# Binding a lipocalin-like domain with a nanobody

This site on a Bacteroidota lipocalin-like domain-containing protein poses a mixed chemical problem: strands rich in valine and isoleucine lie beside loops rich in glycine and aspartate. A binder must contend with nonpolar surface, exposed backbone and negative charge close together. Nothing here has been assayed; all structures and effects on binding are model predictions.

Target: MLTVVAFTTMSCSEDDNNNNNNAAANLLAEELRNTAASGTWRVALYEDDGQNETSDYNGYAFTFAADGMLTATNGTNTVTGTWSVSVDSSSSNSSDDDGSDDSDDVDFNIFFASPPDFEELSDDWDIVSRTDTRIELIDISGGDGSIDYLTFVKN

Starting nanobody: QVQLVESGGGLVQAGDSLRLSCAASGRTISDLYMAWFRQAPGKEREFVAAILGRYGKTYYADSVRGRFTISKDNAKNTVNLRMNSLKSEDTAIYYCAADDKGPTGSLEPVEDWDYWGQGTQVTVSS

A model of the two together, with the target as the first chain:
Amino acid sequence: MLTVVAFTTMSCSEDDNNNNNNAAANLLAEELRNTAASGTWRVALYEDDGQNETSDYNGYAFTFAADGMLTATNGTNTVTGTWSVSVDSSSSNSSDDDGSDDSDDVDFNIFFASPPDFEELSDDWDIVSRTDTRIELIDISGGDGSIDYLTFVKN
Amino acid sequence: QVQLVESGGGLVQAGDSLRLSCAASGRTISDLYMAWFRQAPGKEREFVAAILGRYGKTYYADSVRGRFTISKDNAKNTVNLRMNSLKSEDTAIYYCAADDKGPTGSLEPVEDWDYWGQGTQVTVSS
């Protein structure tokens, strides 16, 4: 009863599409965008298929601009790419009625065209955790279960 | 220090459903990487499913995808495995596992998981 009025003001047409899960995913996505867009960030962990490559990004400060521009600079070199946070309603679900957040629907997207060290950060990353100063991302290959990790920590 | 205790195992018939639970103590599960593994008689322990980190990213072995669902209950500090459409080849001891930092390279190697329960037996008769 208490949630019916608030729920119906937005949309009732997606009841069979897990509208509550989409609403939770949209809230998480908005919070993630706001967190990332504040301040500058450094790579605290990048692990590519079991190989720790974090040191490749030493000295780089990352800026996730609200307009979707992503800039990494170490004061000498500047690399520009794009970022976004999207909600993918077709991904796997966790709809077991357990009340869990449905973060499987939220992607943290990063794209750099070059150079190779930054191009390899390009992916549709899944979020593992977020605080005001830490964003932990993961990418799991569906084929063999291999894992990439990417963690940003605020400067 | 994390302690894990599995429950919910038993004897069922093929096609039945069963729900396993893993109660964690010593830490909250919200920040842990958690998984279920299983070990059939005469075989090595194999990965079944994982639920990762605060937001609950899930991953399943191919043999159980679509039939099993891993989930967490933060209020009870438990991780659950709902097993539907059980088959005789699902007969195994099921183990709950947890890790603070997440596995390196892949989810499936047993050596990458620091904490283990003692297991619960699931037997599926044909």

Numbering is sequential along each chain and follows no antibody scheme. Each design edits the running best, initially the starting nanobody, and only predicted improvements carry forward.

## G105F

Gly105 in the binder's CDR3 forms a backbone hydrogen bond with target Ile147. With G105F, the modelled complex seems more loosely bound. No reliable pose emerges, but a bulky ring may obstruct the close approach of the two backbones.

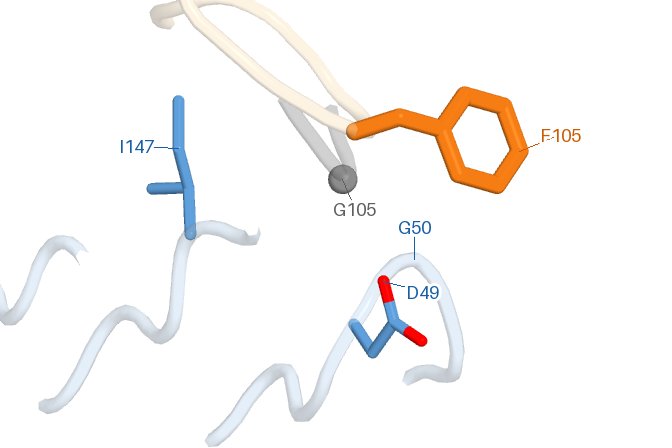
G105F, with the old residue in gray, the new one in orange, and target Asp49, Gly50 and Ile147 in blue. Only one of the repeated predictions is pictured each time, with dashes for its possible hydrogen bonds; the text counts only contacts that most of the models share.

## E108Y

Binder Glu108, in CDR3, only grazes target Asp144. Per the model, E108Y probably boosts affinity, and this design becomes the running best. Tyr108 rests against target Asp144 and Gly145, although binder Tyr59 loses its hydrogen bond to Gly145. The edit plausibly relieves repulsion between acids while covering more of the loop.

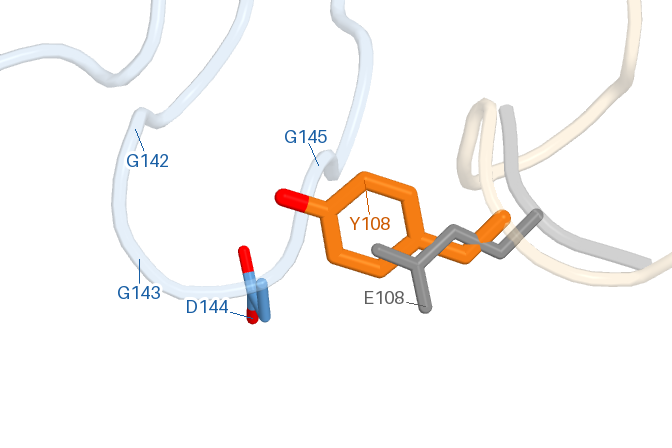
E108Y beside target Gly142, Gly143, Asp144 and Gly145.

## Y55P

In CDR2, binder Tyr55 lies against target Leu28 and Ile127 through Arg130, pairing its backbone with that of Val128. The Y55P variant is predicted to be a far worse binder than the running best. Its placement is uncertain, but proline lacks both the aromatic ring and a backbone NH, and may distort the loop.

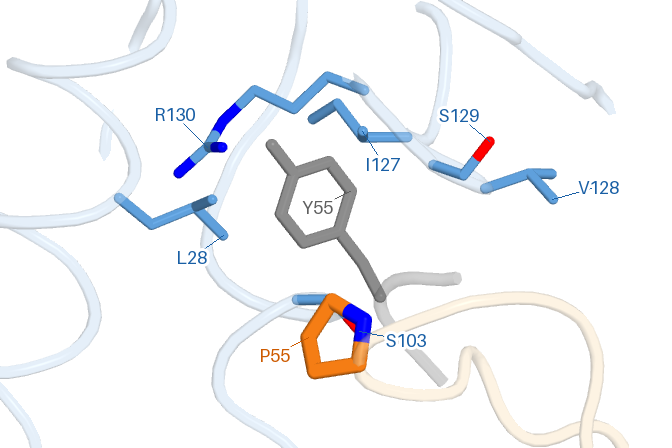
Y55P with target Leu28, Ser103 and Ile127 through Arg130.

## L107R

Binder Leu107, in CDR3, contacts target Ile140 and Ile147 and bonds backbone to backbone with Gly145. With L107R, the binder appears in the model to bind far less tightly. No dependable pose results; a charged side chain likely pays heavily for shedding water between isoleucines.

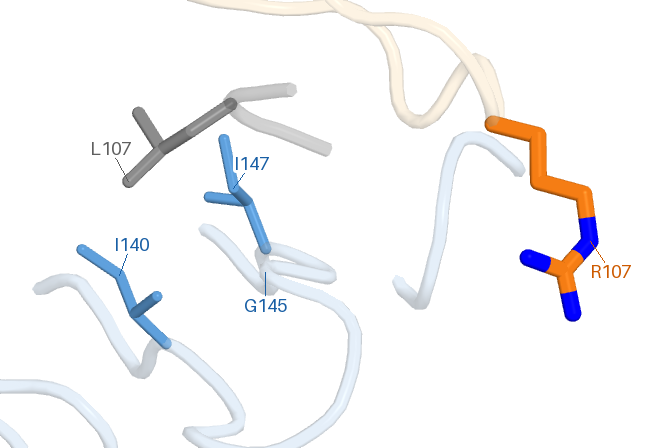
L107R laid onto the earlier design's pose, with target Ile140, Gly145 and Ile147.

## S106E

Ser106 in the binder's CDR3 hydrogen-bonds to the backbone of target Asp144 and Gly145. What S106E does, basically, is reduce predicted binding. The new contacts are unresolved, but glutamate's side chain cannot donate a hydrogen bond and is probably repelled by Asp144.

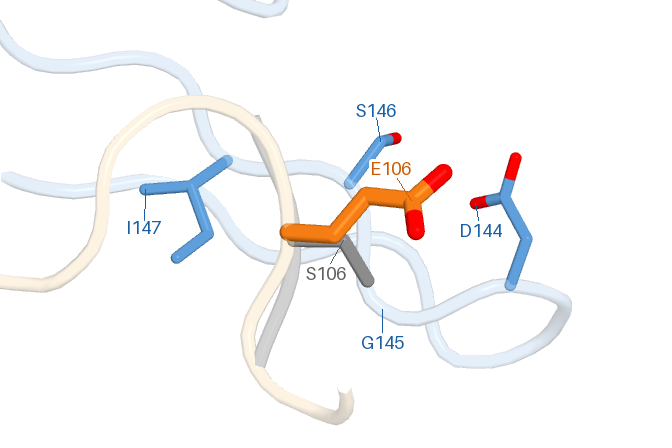
S106E alongside target Asp144 through Ile147.

## G53S

Binder Gly53, in CDR2, makes only marginal contact with target Val128. With G53S, the computed complex seems more loosely bound. Serine sits against Val128, while binder Tyr55 loses contact with target Arg130. Even a small side chain may disturb how this loop settles.

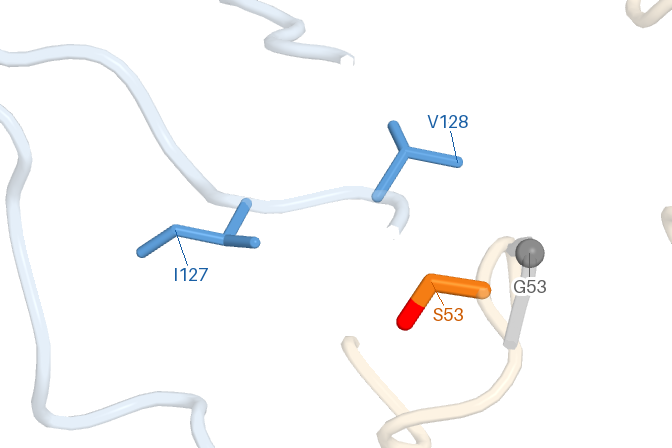
G53S near target Ile127 and Val128.

## Y59K

Binder Tyr59, in CDR2, covers target Ile140 and hydrogen-bonds to the backbone of Ser141. Per the model, Y59K probably lowers affinity sharply. The variant has no well-defined pose. Although the target is acidic, a positive charge seems a poor substitute for a ring over isoleucine.

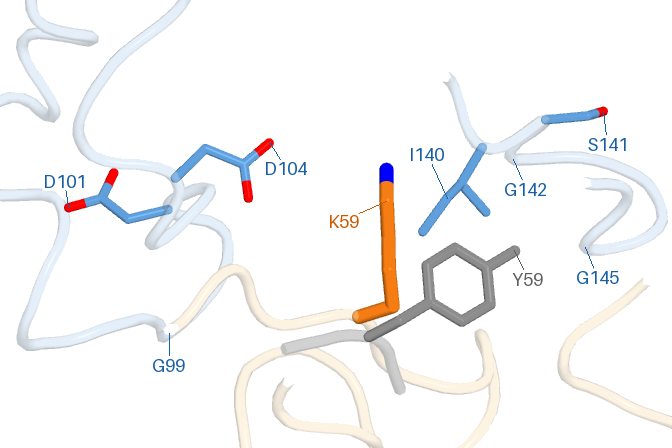
Y59K with target residues including Asp104, Ile140, Ser141 and Gly145.

## G53E

This edit puts glutamate at binder Gly53, which just brushes target Val128. The G53E variant is expected to be a much worse binder than the running best. The model cannot place it reliably. Together with the serine result, this suggests limited room, with added size and charge costing more.

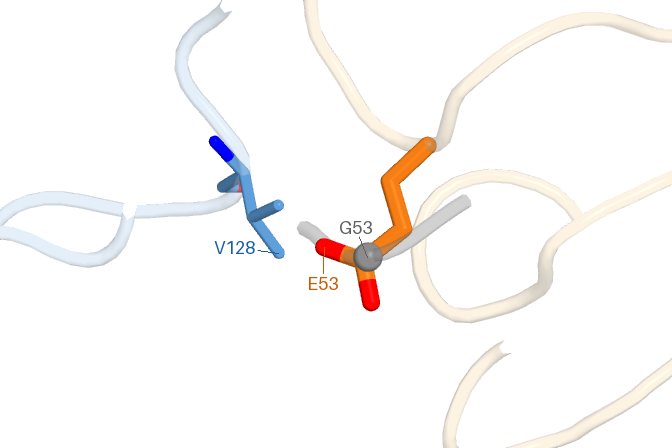
G53E next to target Val128.

## L52G

Leu52 in the binder's CDR2 lightly touches target Val128, Ile138 and Ile140. With L52G, the binder is predicted to bind far less tightly. There is no trustworthy pose to inspect, and such light contacts hardly explain the loss. Leucine may fill space over the nonpolar patch or brace CDR2.

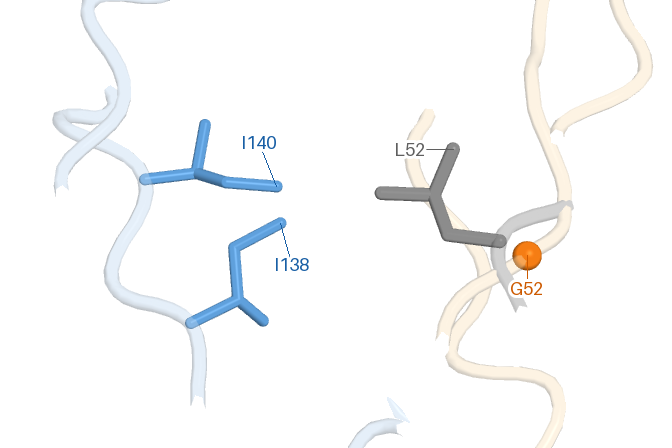
L52G laid onto the earlier design's pose, with target Ile138 and Ile140.

## Y33W

Binder Tyr33, in CDR1, leans on target Tyr149. Y33W basically leaves predicted binding as it was, so tyrosine stays. The pose shifts, Trp33 meets target Val128 and Ile138 instead, and binder Thr104 loses contact with target Gly50. The gains and losses may roughly cancel.

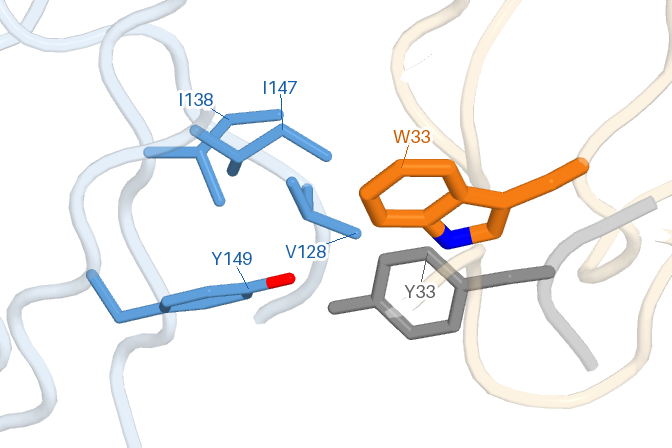
Y33W among target Val128, Ile138, Ile147 and Tyr149.

## K57I

Binder Lys57, in CDR2, lies against target Asp126 and forms a salt bridge with it. With K57I, the modelled complex seems far more tightly bound, and the edit joins E108Y in the running best.

Ile57 contacts target Ser103, Asp104, Asp126 and Ile138. Binder Tyr59 gains hydrogen bonds to the backbone of target Gly143 and Gly145, and the backbone of binder Gly105 bonds to target Glu47, though binder Leu107 leaves target Ile147. Exposed salt bridges often contribute little because water competes for both partners, so broader packing and better seating plausibly outweigh this one.

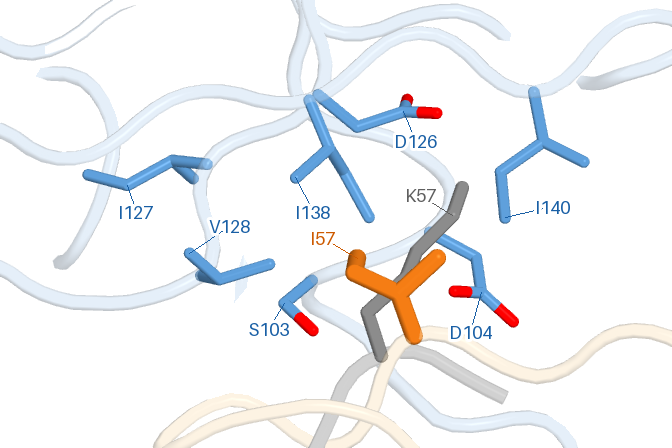
K57I with target residues including Ser103, Asp104, Asp126 and Ile138.

## P103L

In CDR3, the backbone of binder Pro103 hydrogen-bonds to target Tyr149. Per the model, P103L probably lowers affinity greatly. That bond survives, and binder Leu103 and Leu107 both reach target Ile147, but binder Thr104 and Gly105 lose their hold on target Glu47. Proline's rigidity may maintain a loop shape worth more than the extra packing.

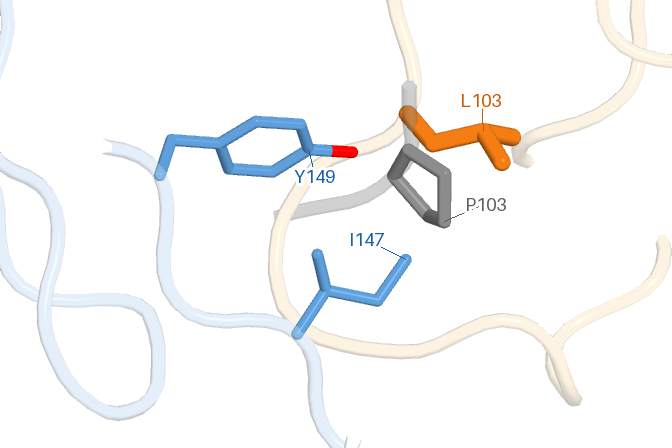
P103L beside target Ile147 and Tyr149.

## Y33K

Here lysine replaces binder Tyr33, whose ring rests on target Tyr149. The Y33K variant is predicted to be a far worse binder than the running best. No clear pose emerges. Since tryptophan is tolerated, this largely nonpolar spot probably suits an aromatic ring better than a flexible, charged chain.

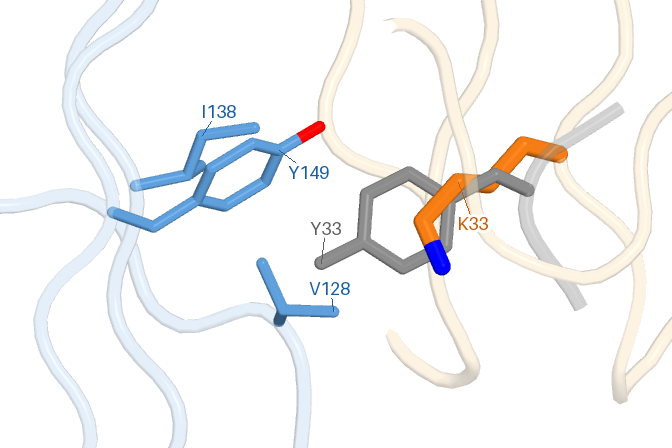
Y33K with target Val128, Ile138 and Tyr149.

## L52F

In the running best, binder Leu52 sits against target Ile138. With L52F, the modelled binder appears to hold the target much less tightly. Phe52 reaches both Ile138 and Ile140, and binder Pro103 meets target Ile147. However, binder Ile57 trades target Asp104 and Ile138 for Ile127 and Val128, and binder Tyr59 loses its bond to target Gly143. The ring may crowd its neighbours; with glycine also disfavored, an intermediate size seems to fit.

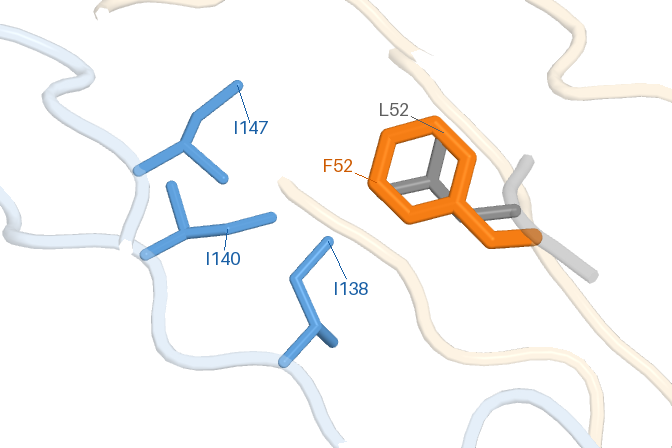
L52F near target Ile138, Ile140 and Ile147.

## G102R

Binder Gly102, in CDR3, scarcely reaches target Tyr149. What G102R does is greatly reduce predicted binding. Arg102 contacts target Leu45 and Tyr149 and forms a salt bridge with Glu47, while binder Ile57 and Tyr59 also gain contacts. Yet binder Tyr33, Thr104 and Gly105 lose their links to target Tyr149, Gly50 and Glu47, respectively. Arginine seems to displace interactions more useful than its own.

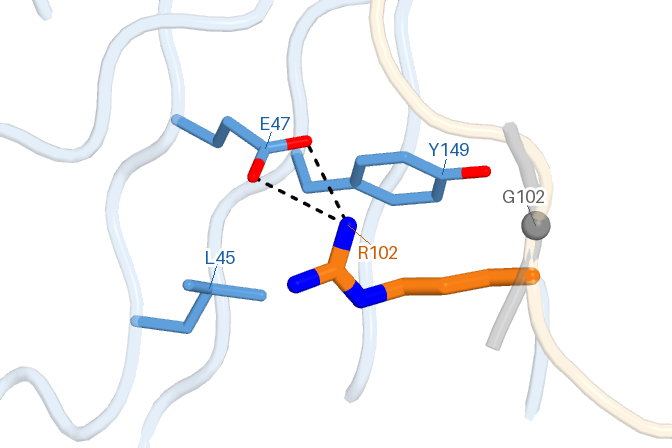
G102R with target Leu45, Glu47 and Tyr149.

## G56W

Gly56 in the binder's CDR2 skims target Ser103 and Asp104. With G56W, the computed complex seems more loosely bound. Tryptophan only grazes Asp104, and binder Ile57 loses contact there, although binder Tyr33 gains target Val128 and binder Tyr59 bonds to target Ser141. The ring apparently buries too little surface to repay the loss of glycine's backbone freedom.

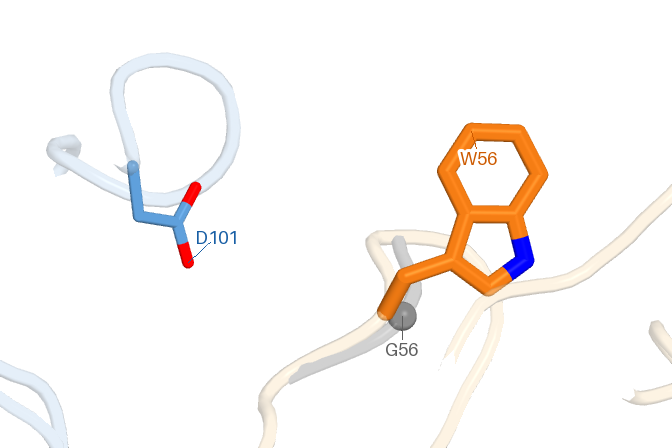
G56W shown with target Asp101.

## S106N

Binder Ser106 now hydrogen-bonds to the backbone of target Gly145. Per the model, S106N probably boosts affinity, and the edit enters the running best. Asn106 bonds to the backbone of target Asp144 and lies against Gly145. Binder Leu107 regains target Ile147, while binder Thr104 loses target Glu47. Unlike glutamate, asparagine adds reach while remaining a neutral hydrogen-bond donor, which likely suits this acidic loop.

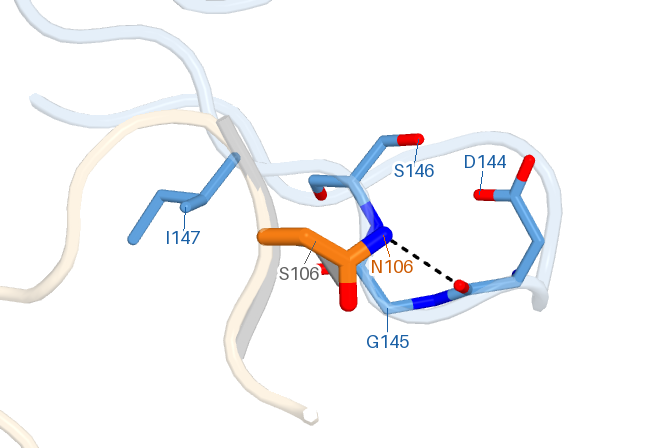
S106N alongside target Asp144 through Ile147.

## R54H

Binder Arg54, in CDR2, pairs its backbone with that of target Val128. The R54H variant is predicted to be about as good a binder as the running best, so arginine stays. His54 keeps the bond and touches target Ser129, while target Val128 gains a backbone bond with binder Tyr55 and contact with binder Ile57. This position probably contributes mainly through its backbone.

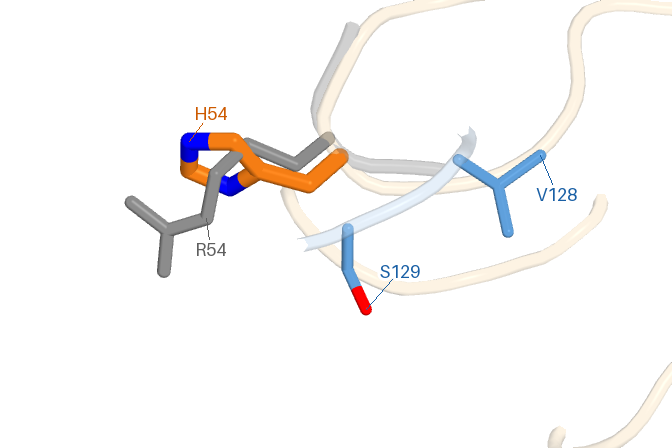
R54H beside target Val128 and Ser129.

## E108Y+K57I+S106N

The best design overall is E108Y+K57I+S106N. It is predicted to bind far better than the starting nanobody, and the model is confident about its interface.

Final nanobody: QVQLVESGGGLVQAGDSLRLSCAASGRTISDLYMAWFRQAPGKEREFVAAILGRYGITYYADSVRGRFTISKDNAKNTVNLRMNSLKSEDTAIYYCAADDKGPTGNLYPVEDWDYWGQGTQVTVSS

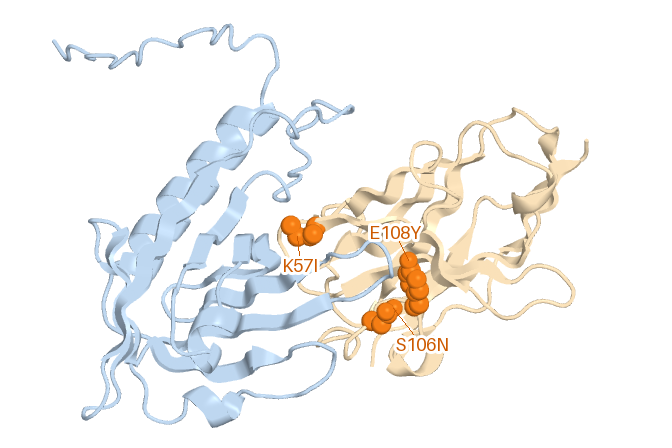
The whole final complex, with the target pale blue, the binder pale orange and the E108Y+K57I+S106N side chains as orange spheres.

## What this target wants

The predictions favor nonpolar packing over the target's strands and neutral, polar groups along its acidic loop. In the binder's CDR2, that means aromatic Tyr55 and Tyr59, medium-sized Leu52, and Ile57 in place of a salt-bridging lysine. Binder position 54 accepts arginine or histidine, and position 33 in CDR1 accepts tyrosine or tryptophan.

In the binder's CDR3, they favor Leu107 against target Ile140 and Ile147, with Asn106 and Tyr108 along target Asp144 and Gly145. Binder Pro103 and Gly105 supply backbone hydrogen bonds to the target's strands.

The predictions argue against acids at binder positions 106 and 108, positive charges at 33, 59 and 107, proline at 55, and much smaller or larger residues at 52. Every tested replacement of binder Gly53, Gly56, Gly102, Pro103 or Gly105 weakens predicted binding, so judge a new contact by what it displaces as well as what it adds.